# Side-chain replacements in a minibinder against a bacterial phosphatase

This site on serine/threonine-specific protein phosphatase 2 from Gammaproteobacteria poses a mixed chemical problem. Arginines and lysines, which prefer water or an opposite charge, lie beside valines and tyrosines that offer nonpolar surface. A binder has to accommodate both with one face.

Target sequence: MPSVPKLKVLNVEHYRNIFFCGDIHGRFDLLEQALHTRQFDPSSDLLVLVGDLIDRGDHCPQVVDFVLEGLERKYIAMVTGNHDHYPVGDYNYWMQNDGDWFDRLKAFNRDEANTVLTKLHHLAAEPLALELITSDLRIGVVHGDVPENCWQRLRNLANDTELSNQTEKNAAGEPRWQRCLLSGRGILKAKQLNDLARLRVSNIDYVVSGHVVVRTPEYISNRVYIDTGAYYTHRLTVISLPELLAGFNAATANLA

The starting design, a 63-residue minibinder with two helices: MSEEEKVERFFLEILYSLAEIEDKLEKIYKKTGSKEAKKLIEIVDKIEEKVFNLMKASTKFFD

Predicted starting complex, target first:
């Protein structure tokens, strides 16, 4: 496969319906149910995933197969979450963070596990961020947070290797800006400080995120958090673009 | 796993148990229209909300 950029820009004007889906964590049963309820049509619609496809739920291989097919046929676009990267990292860390389903698969059928691992490596290569272009809007998608809450900063980091190489790295050598996209939890800090305005992301109209579990989709400034904890609550959020925009409009009216 | 993540996981596991209970109650209500099942669903939903509130509050102790 050709290299996939860290930030992928995608024109989505030609899709009939666009849906955004929260963290799935192996709950293919909930995904199928939600898509059936929405009458999702792979020939005309786009499903946008915020990452964390695997770990915890009982149907991780089925989620992987479904998503890979949708990526190939262009009815799915996705960003990776922290759990989507664990298979290409430290195996023991993955097993300590809900990767045990894979260890069991390997014990049951090593050839099948090897095939699944190859598929997981393909998924881990998907972008860390999406920028979706409609006729009127640019919508960002990340699993966690946006570096410095500035979308232009993200564009610069993703498109300039020298700039990216100059950024701070953690002890494992991972760039902080990429860790922010995968696992940032800035909403918790903003709530702790009672400073929700700090969550606004500049240079983008809206940002859709997962990762931090919320009871219902939570709209704060120009961000929405749609991880409703599918594995834990049995509720997988799938919302259409019109519903997402209505949520932002309602949140803005309450602030006025 | 950090202590904050362990505390969060504890609350998430409680949410899992509540969701299992709610699923069974929803099936009973769908099959029978039982007002008692509907009332129990409402009680479980209120407990879920309290668990979410406690989970959010507990993260304040870990900065």
């Amino acid at each position: 496969m050709p290299s996939v950029p860290k930030l992928k820009v995608l024109n989505v004007e030609h899709y009939r319906n666009i849906f955004f889906c929260g963290d799935i964590h192996g709950r293919f049963d909930l995904l199928e149910q939600a898509l059936h309820t929405r009458q999702f049509d792979p020939s005309s619609d786009l499903l946008v995933l915020v990452g964390d496809l695997i770990d915890r739920g009982d149907h991780c291989p089925q989620v992987v197969d479904f998503v890979l097919e949708g990526l190939e046929r262009k009815y799915i676009a996705m960003v990776t979450g922290n759990h989507d990267h664990y298979p290409v990292g430290d195996y023991n860390y993955w097993m300590q963070n809900d990767g045990d389903w894979f260890d069991r698969l390997k014990a049951f059928n090593r050839d099948e596990a090897n095939t699944v691992l190859t598929k997981l490596h393909h998924l881990a290569a998907e972008p860390l961020a999406l920028e979706l272009i409609t006729s009127d809007l640019r919508i960002g998608v990340v699993h966690g947070d946006v570096p410095e809450n500035c979308w232009q900063r993200l564009r610069n980091l993703a498109n300039d290797t020298e700039l990216s190489n100059q950024t701070e790295k953690n002890a494992a050598g991972e760039p902080r800006w990429q860790r922010c996209l995968l696992s940032g939890r800035g909403i918790l800090k903003a709530k702790q400080l009672n400073d929700l305005a700090r969550l606004r992301v500049s240079n983008i109209d809206y940002v859709v995120s997962g990762h931090v579990v919320v009871r219902t989709p939570e709209y704060i400034s120009n961000r929405v958090y749609i991880d409703t904890g599918a594995y834990y609550t049995h509720r997988l959020t799938v919302i259409s673009l019109p519903e997402l925009l209505a949520g932002f409009n309602a949140a803005t009216a309450n602030l006025a | 796993m950090s202590e904050e993540e362990k505390v969060e996981r504890f609350f998430l596991e409680i949410l899992y148990s509540l969701a299992e209970i709610e699923d069974k109650l929803e099936k009973i209500y769908k099959k029978t229209g039982s007002k008692e099942a509907k009332k129990l669903i409402e009680i479980v939903d209120k407990i879920e909300e309290k668990v979410f509130n406690l989970m959010k509050a507990s993260t304040k102790f870990f900065d």

All structures and outcomes here were computed with a structural model, so they are plausible predictions that no measurement has confirmed. Every replacement was made in the binder, and each trial was built on and compared with the best design so far.

## Trial 1: Glutamine in place of Ala19

Glutamine in place of Ala19, in the first helix, was predicted to weaken binding greatly. The alanine had rested against target Thr233 and His234, whereas the variant could not be placed reliably on the target. Probably a space suited to a methyl group could not hold the longer side chain. Alanine stayed.

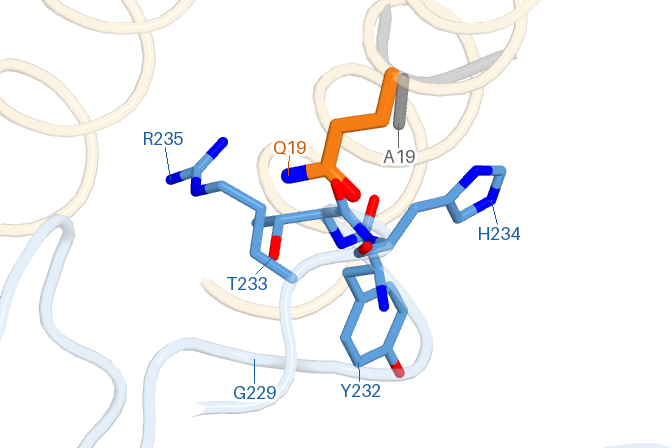
Glutamine (orange) in place of Ala19 (gray), overlaid on the earlier design's pose, with target residues including Thr233 and His234 in blue. Only one of the repeated predictions is pictured each time, with dashes for its possible hydrogen bonds; the text counts only contacts that most of the models share.

## Trial 2: Threonine in place of Ser2, glutamine in place of Glu49

With threonine in place of Ser2 and glutamine in place of Glu49, computed binding went up. Position 2, in a loop, had no lasting target contact before or after. In the second helix, Gln49 still lay against target Arg215 but, being uncharged, gave up glutamate's salt bridge. These contacts did not explain the gain, and neither replacement could be credited alone. Both were carried forward.

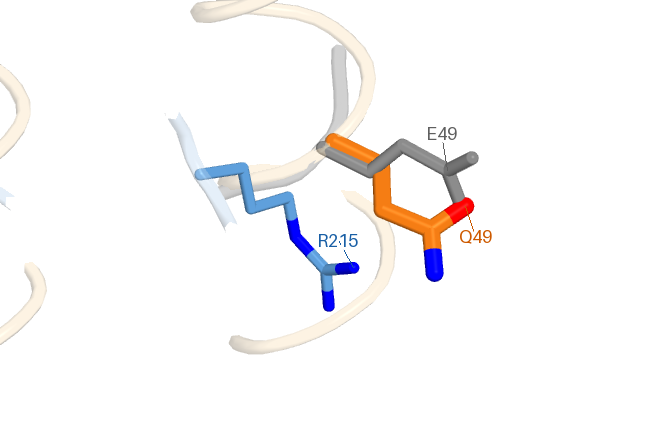
Glutamine in place of Glu49, beside target Arg215.

## Trial 3: Tyrosine in place of Leu12

Tyrosine in place of Leu12 brought a large predicted loss. From the first helix, leucine had made nonpolar contact with target Val213 and Tyr232. With tyrosine, no dependable binding arrangement emerged, suggesting that the broad, rigid ring did not fit there. Leucine was retained.

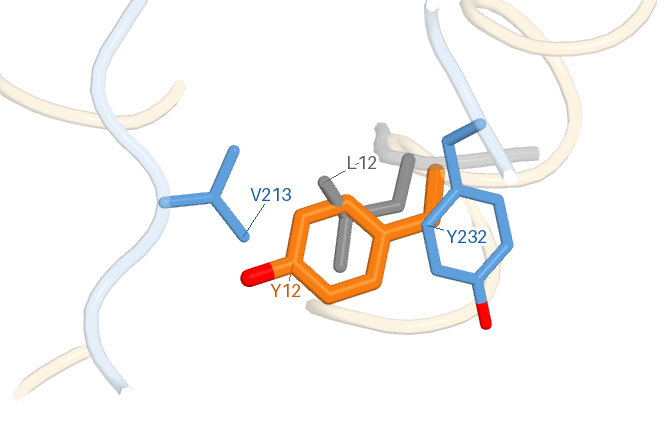
Tyrosine in place of Leu12, with target Val213 and Tyr232.

## Trial 4: Tyrosine in place of Thr59

Predicted affinity was far lower with tyrosine in place of Thr59, late in the second helix. Both residues touched target Leu188, but the binder shifted in the variant. Making room for the ring may have disturbed the fit elsewhere. Threonine stayed.

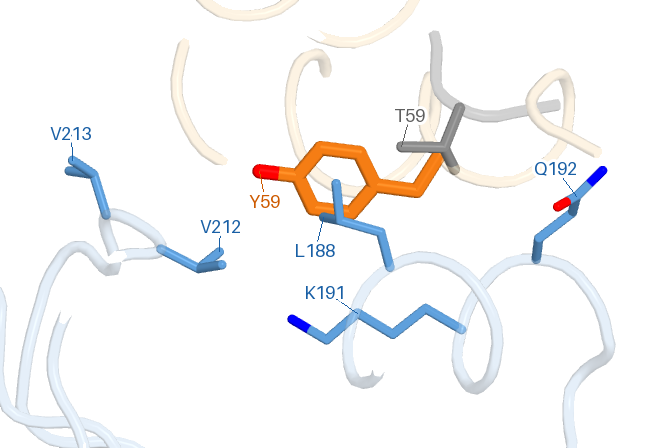
Tyrosine in place of Thr59, with target residues including Leu188, Lys191 and Gln192.

## Trial 5: Glutamate in place of Ala19

Glutamate in place of Ala19 was predicted to be strongly deleterious. Alanine's fit against target Thr233 and His234 gave way to an uncertain placement of the binder. Since neutral glutamine had done the same, size seemed a likelier cause than charge. The replacement was dropped.

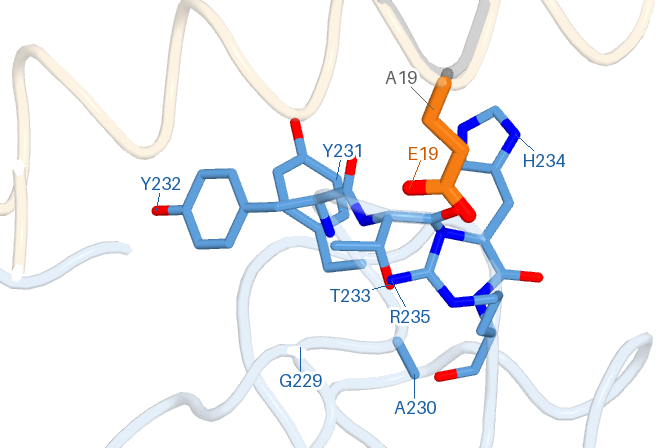
Glutamate in place of Ala19, overlaid on the earlier design's pose, with target residues including Thr233, His234 and Arg235.

## Trial 6: Tyrosine in place of Lys60

Tyrosine in place of Lys60, in the second helix, was predicted to be neutral. Lysine had only grazed target Gln192, while the ring lay against both Lys191 and Gln192. A like-charge approach between binder Lys56 and target Lys191 also disappeared. These changes looked favorable but brought no net predicted benefit, and lysine was kept.

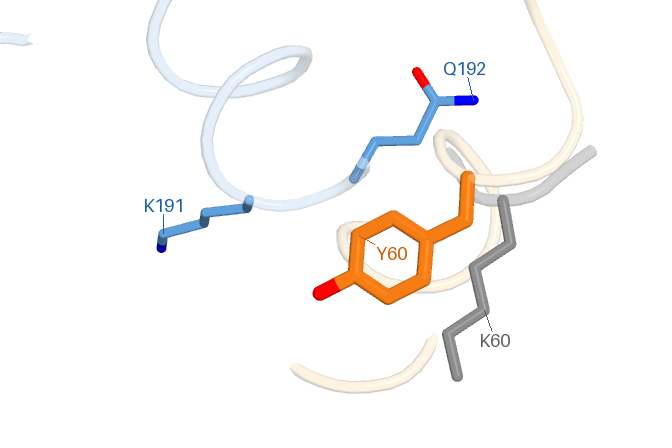
Tyrosine in place of Lys60, with target Lys191 and Gln192.

## Trial 7: Isoleucine in place of Leu15

Isoleucine in place of Leu15, in the first helix, was predicted to strengthen binding. Leucine had just brushed target Tyr232, whereas isoleucine settled against Thr233. Elsewhere, binder Lys56 gained a hydrogen bond to the backbone of target Val213, and binder Tyr16 lost its backbone hydrogen bond with target Tyr232. Isoleucine branches closer to the main chain, which may have put its bulk where this surface could use it. It was carried forward.

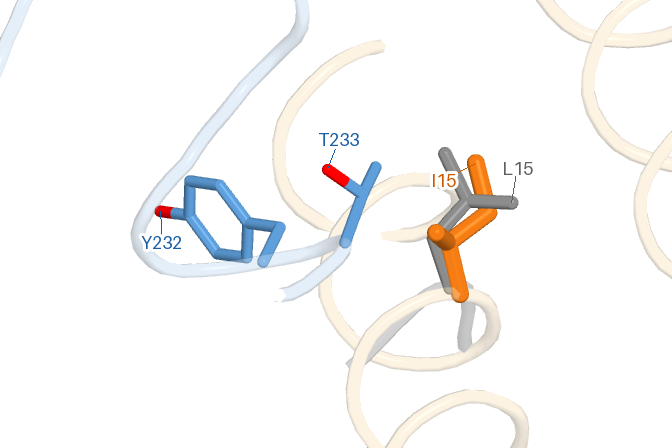
Isoleucine in place of Leu15, with target Tyr232 and Thr233.

## Trial 8: Arginine in place of Glu20

Computed binding hardly changed with arginine in place of Glu20, in the first helix. Like glutamate, arginine touched and hydrogen-bonded to target His234. It added hydrogen bonds to the backbone of target Tyr231 and Tyr232, but brought its positive charge near target Arg27. Repulsion may have offset the new bonds. Glutamate stayed.

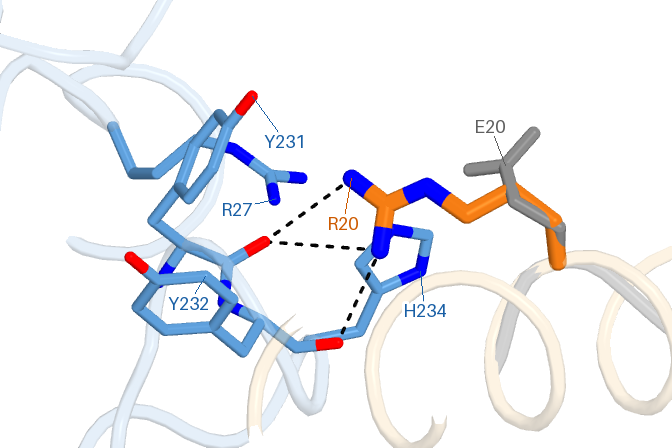
Arginine in place of Glu20, with target Arg27, Tyr231, Tyr232 and His234.

## Trial 9: Histidine in place of Tyr16

Histidine in place of Tyr16 gave a predicted gain. It preserved the packing against target Tyr231 and Tyr232 and restored the backbone-to-backbone hydrogen bond with Tyr232. Binder Asp63 gained a hydrogen bond to target Gln192, while binder Lys56 lost its bond to target Val213. The smaller ring perhaps let the first helix seat more comfortably. His16 joined the best design so far.

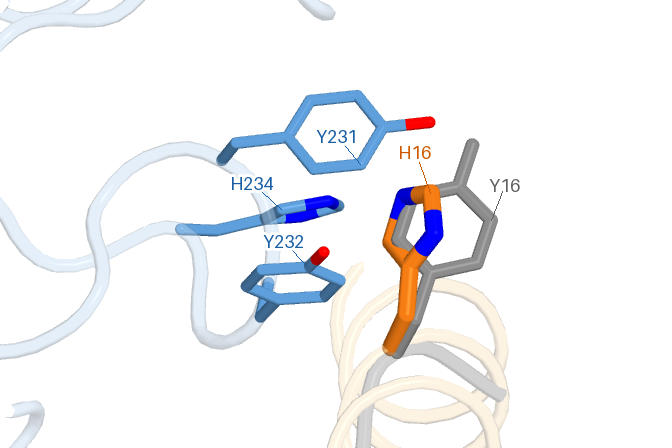
Histidine in place of Tyr16, with target Tyr231, Tyr232 and His234.

## Trial 10: Valine in place of Ala19, glycine in place of Glu48

Together, valine in place of Ala19 and glycine in place of Glu48 sent computed binding sharply down. Valine still touched target Thr233 and His234, but glycine lost the salt bridges from the second helix to target Arg215 and Arg235. Binder Ile15 also left target Thr233, and binder His16 lost its backbone hydrogen bond. Crowding by valine, lost charge pairing and glycine's tendency to loosen helices could each have contributed. Neither replacement was kept.

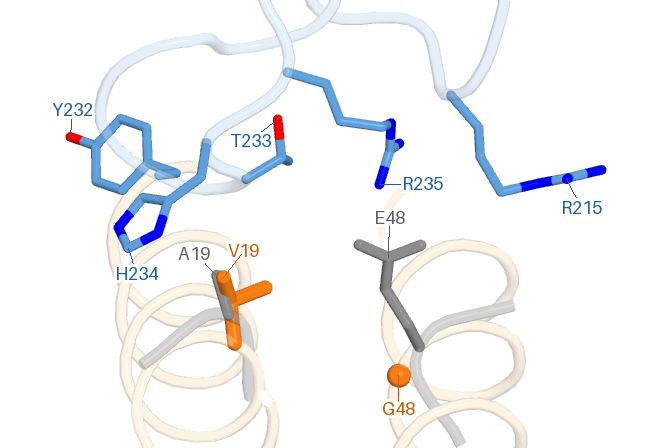
Valine in place of Ala19 and glycine in place of Glu48, with target residues including Arg215, Thr233, His234 and Arg235.

## Trial 11: Glutamate in place of Gln49

Glutamate in place of Gln49, a return to the starting residue, left predicted affinity about the same. Both leaned on target Arg215, and the earlier salt bridge did not reappear. Charge at this position apparently mattered little in this background, a further reason not to credit glutamine alone for trial 2. Gln49 remained.

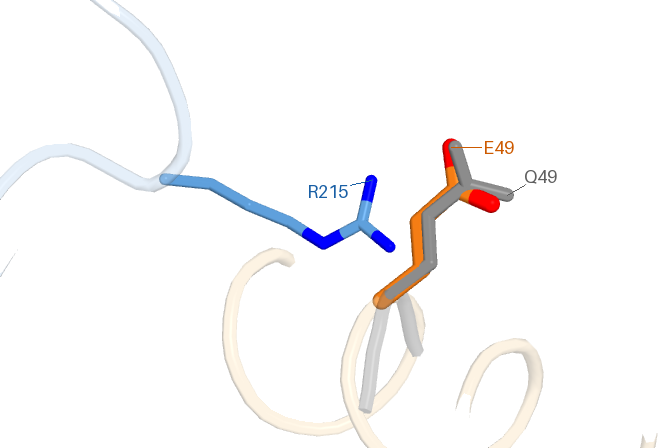
Glutamate in place of Gln49, beside target Arg215.

## Trial 12: Isoleucine in place of Leu12

Isoleucine in place of Leu12 was predicted to weaken binding severely. It still reached target Val213 and Tyr232, but binder Arg9 and His16 lost their hydrogen bonds to Tyr232, and binder Ile15 lost contact with target Thr233. Because the two side chains are isomers, the likely cause was shape, with the different branching unsettling neighbors along the helix. Leucine stayed.

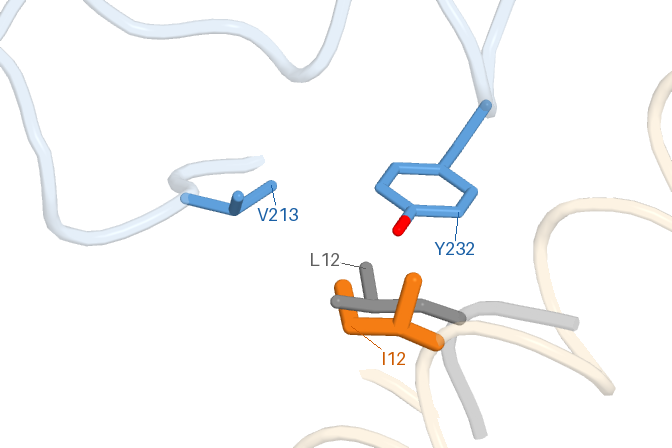
Isoleucine in place of Leu12, with target Val213 and Tyr232.

## Trial 13: Arginine in place of Leu12

Arginine in place of Leu12 produced a large predicted loss. It kept contact with target Tyr232, lost Val213 and approached the target's positively charged Arg56. Binder Ile15 gained contact with target Tyr232, but the hydrogen bonds from binder Arg9 to that tyrosine and from the backbone of binder Phe62 to target Gln192 disappeared. A long cation probably suited neither the shape nor the charge of this spot, and it was discarded.

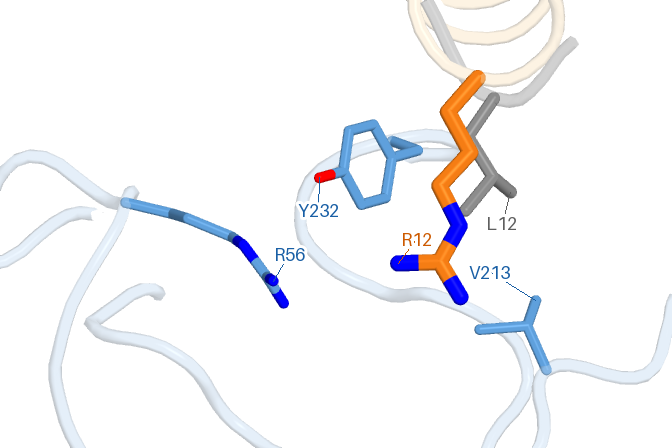
Arginine in place of Leu12, with target Arg56, Val213 and Tyr232.

## Trial 14: Proline in place of Leu12, glutamate in place of Ala19

With proline in place of Leu12 and glutamate in place of Ala19, predicted affinity was much lower. The original residues had covered target Val213, Tyr232, Thr233 and His234, but the variant yielded no trustworthy complex. Proline tends to disrupt helices, though glutamate alone had already caused a large predicted loss, so proline's share was unknown. Both were dropped.

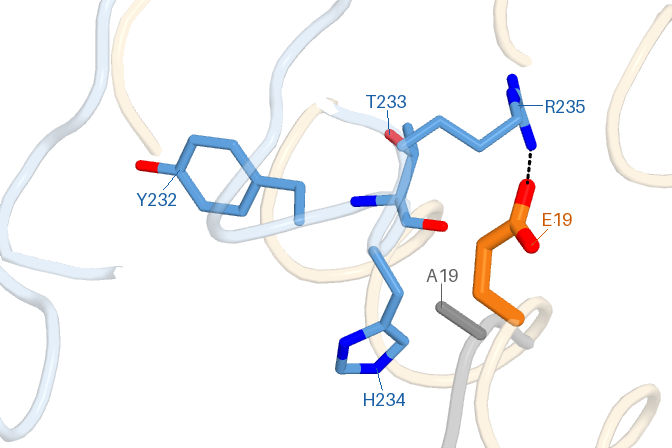
Glutamate in place of Ala19, with target Tyr232, Thr233, His234 and Arg235.

## Trial 15: Valine in place of Ile15

Valine in place of Ile15 was predicted to be neutral. It maintained the contact with target Thr233 and also met Tyr232. Both residues branch at the beta carbon, so that shape may have mattered more than isoleucine's extra carbon. Isoleucine was retained.

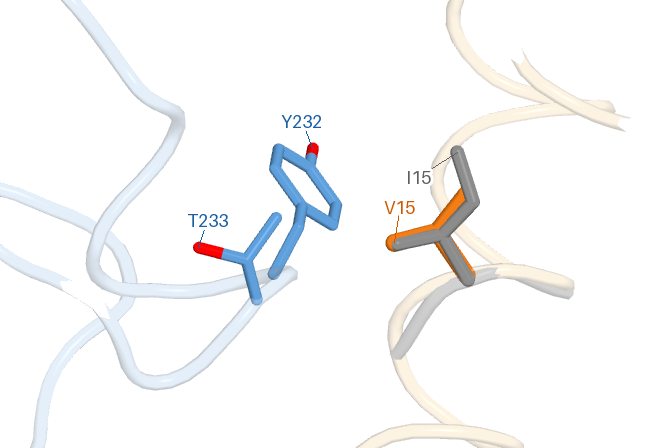
Valine in place of Ile15, with target Tyr232 and Thr233.

## The resulting design

The best design overall came from trial 9 and carried Thr2, Ile15, His16 and Gln49. Its predicted affinity was far higher than that of the starting design, and its interface was modelled with confidence.

Final sequence: MTEEEKVERFFLEIIHSLAEIEDKLEKIYKKTGSKEAKKLIEIVDKIEQKVFNLMKASTKFFD

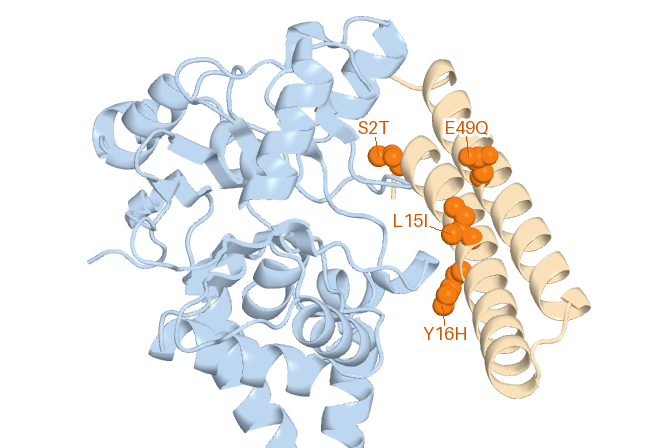
The whole final complex, with the target in pale blue, the binder in pale orange and side chains that differ from the start as orange spheres.

## What this target wants from a binder

The predictions favor a closely fitted first helix against target Val213 and the stretch from Tyr231 to His234. In the binder, that means leucine at 12, a small alanine at 19, beta-branched isoleucine or valine at 15, and histidine over tyrosine at 16.

Around this core, binder Glu8, Asp45 and Glu48 paired with target arginines, binder Arg9 paired with target Asp98, and binder Phe52 covered target Val213, Val214, Arg215 and Thr233. None was varied alone, so their individual contributions remain uncertain.

The predictions argue against long side chains at binder position 19, aromatic, beta-branched or positively charged ones at 12, and a bulky ring at 59. Positions 20, 49 and 60 tolerated the alternatives tried, but added contacts at 20 and 60 did not raise computed binding.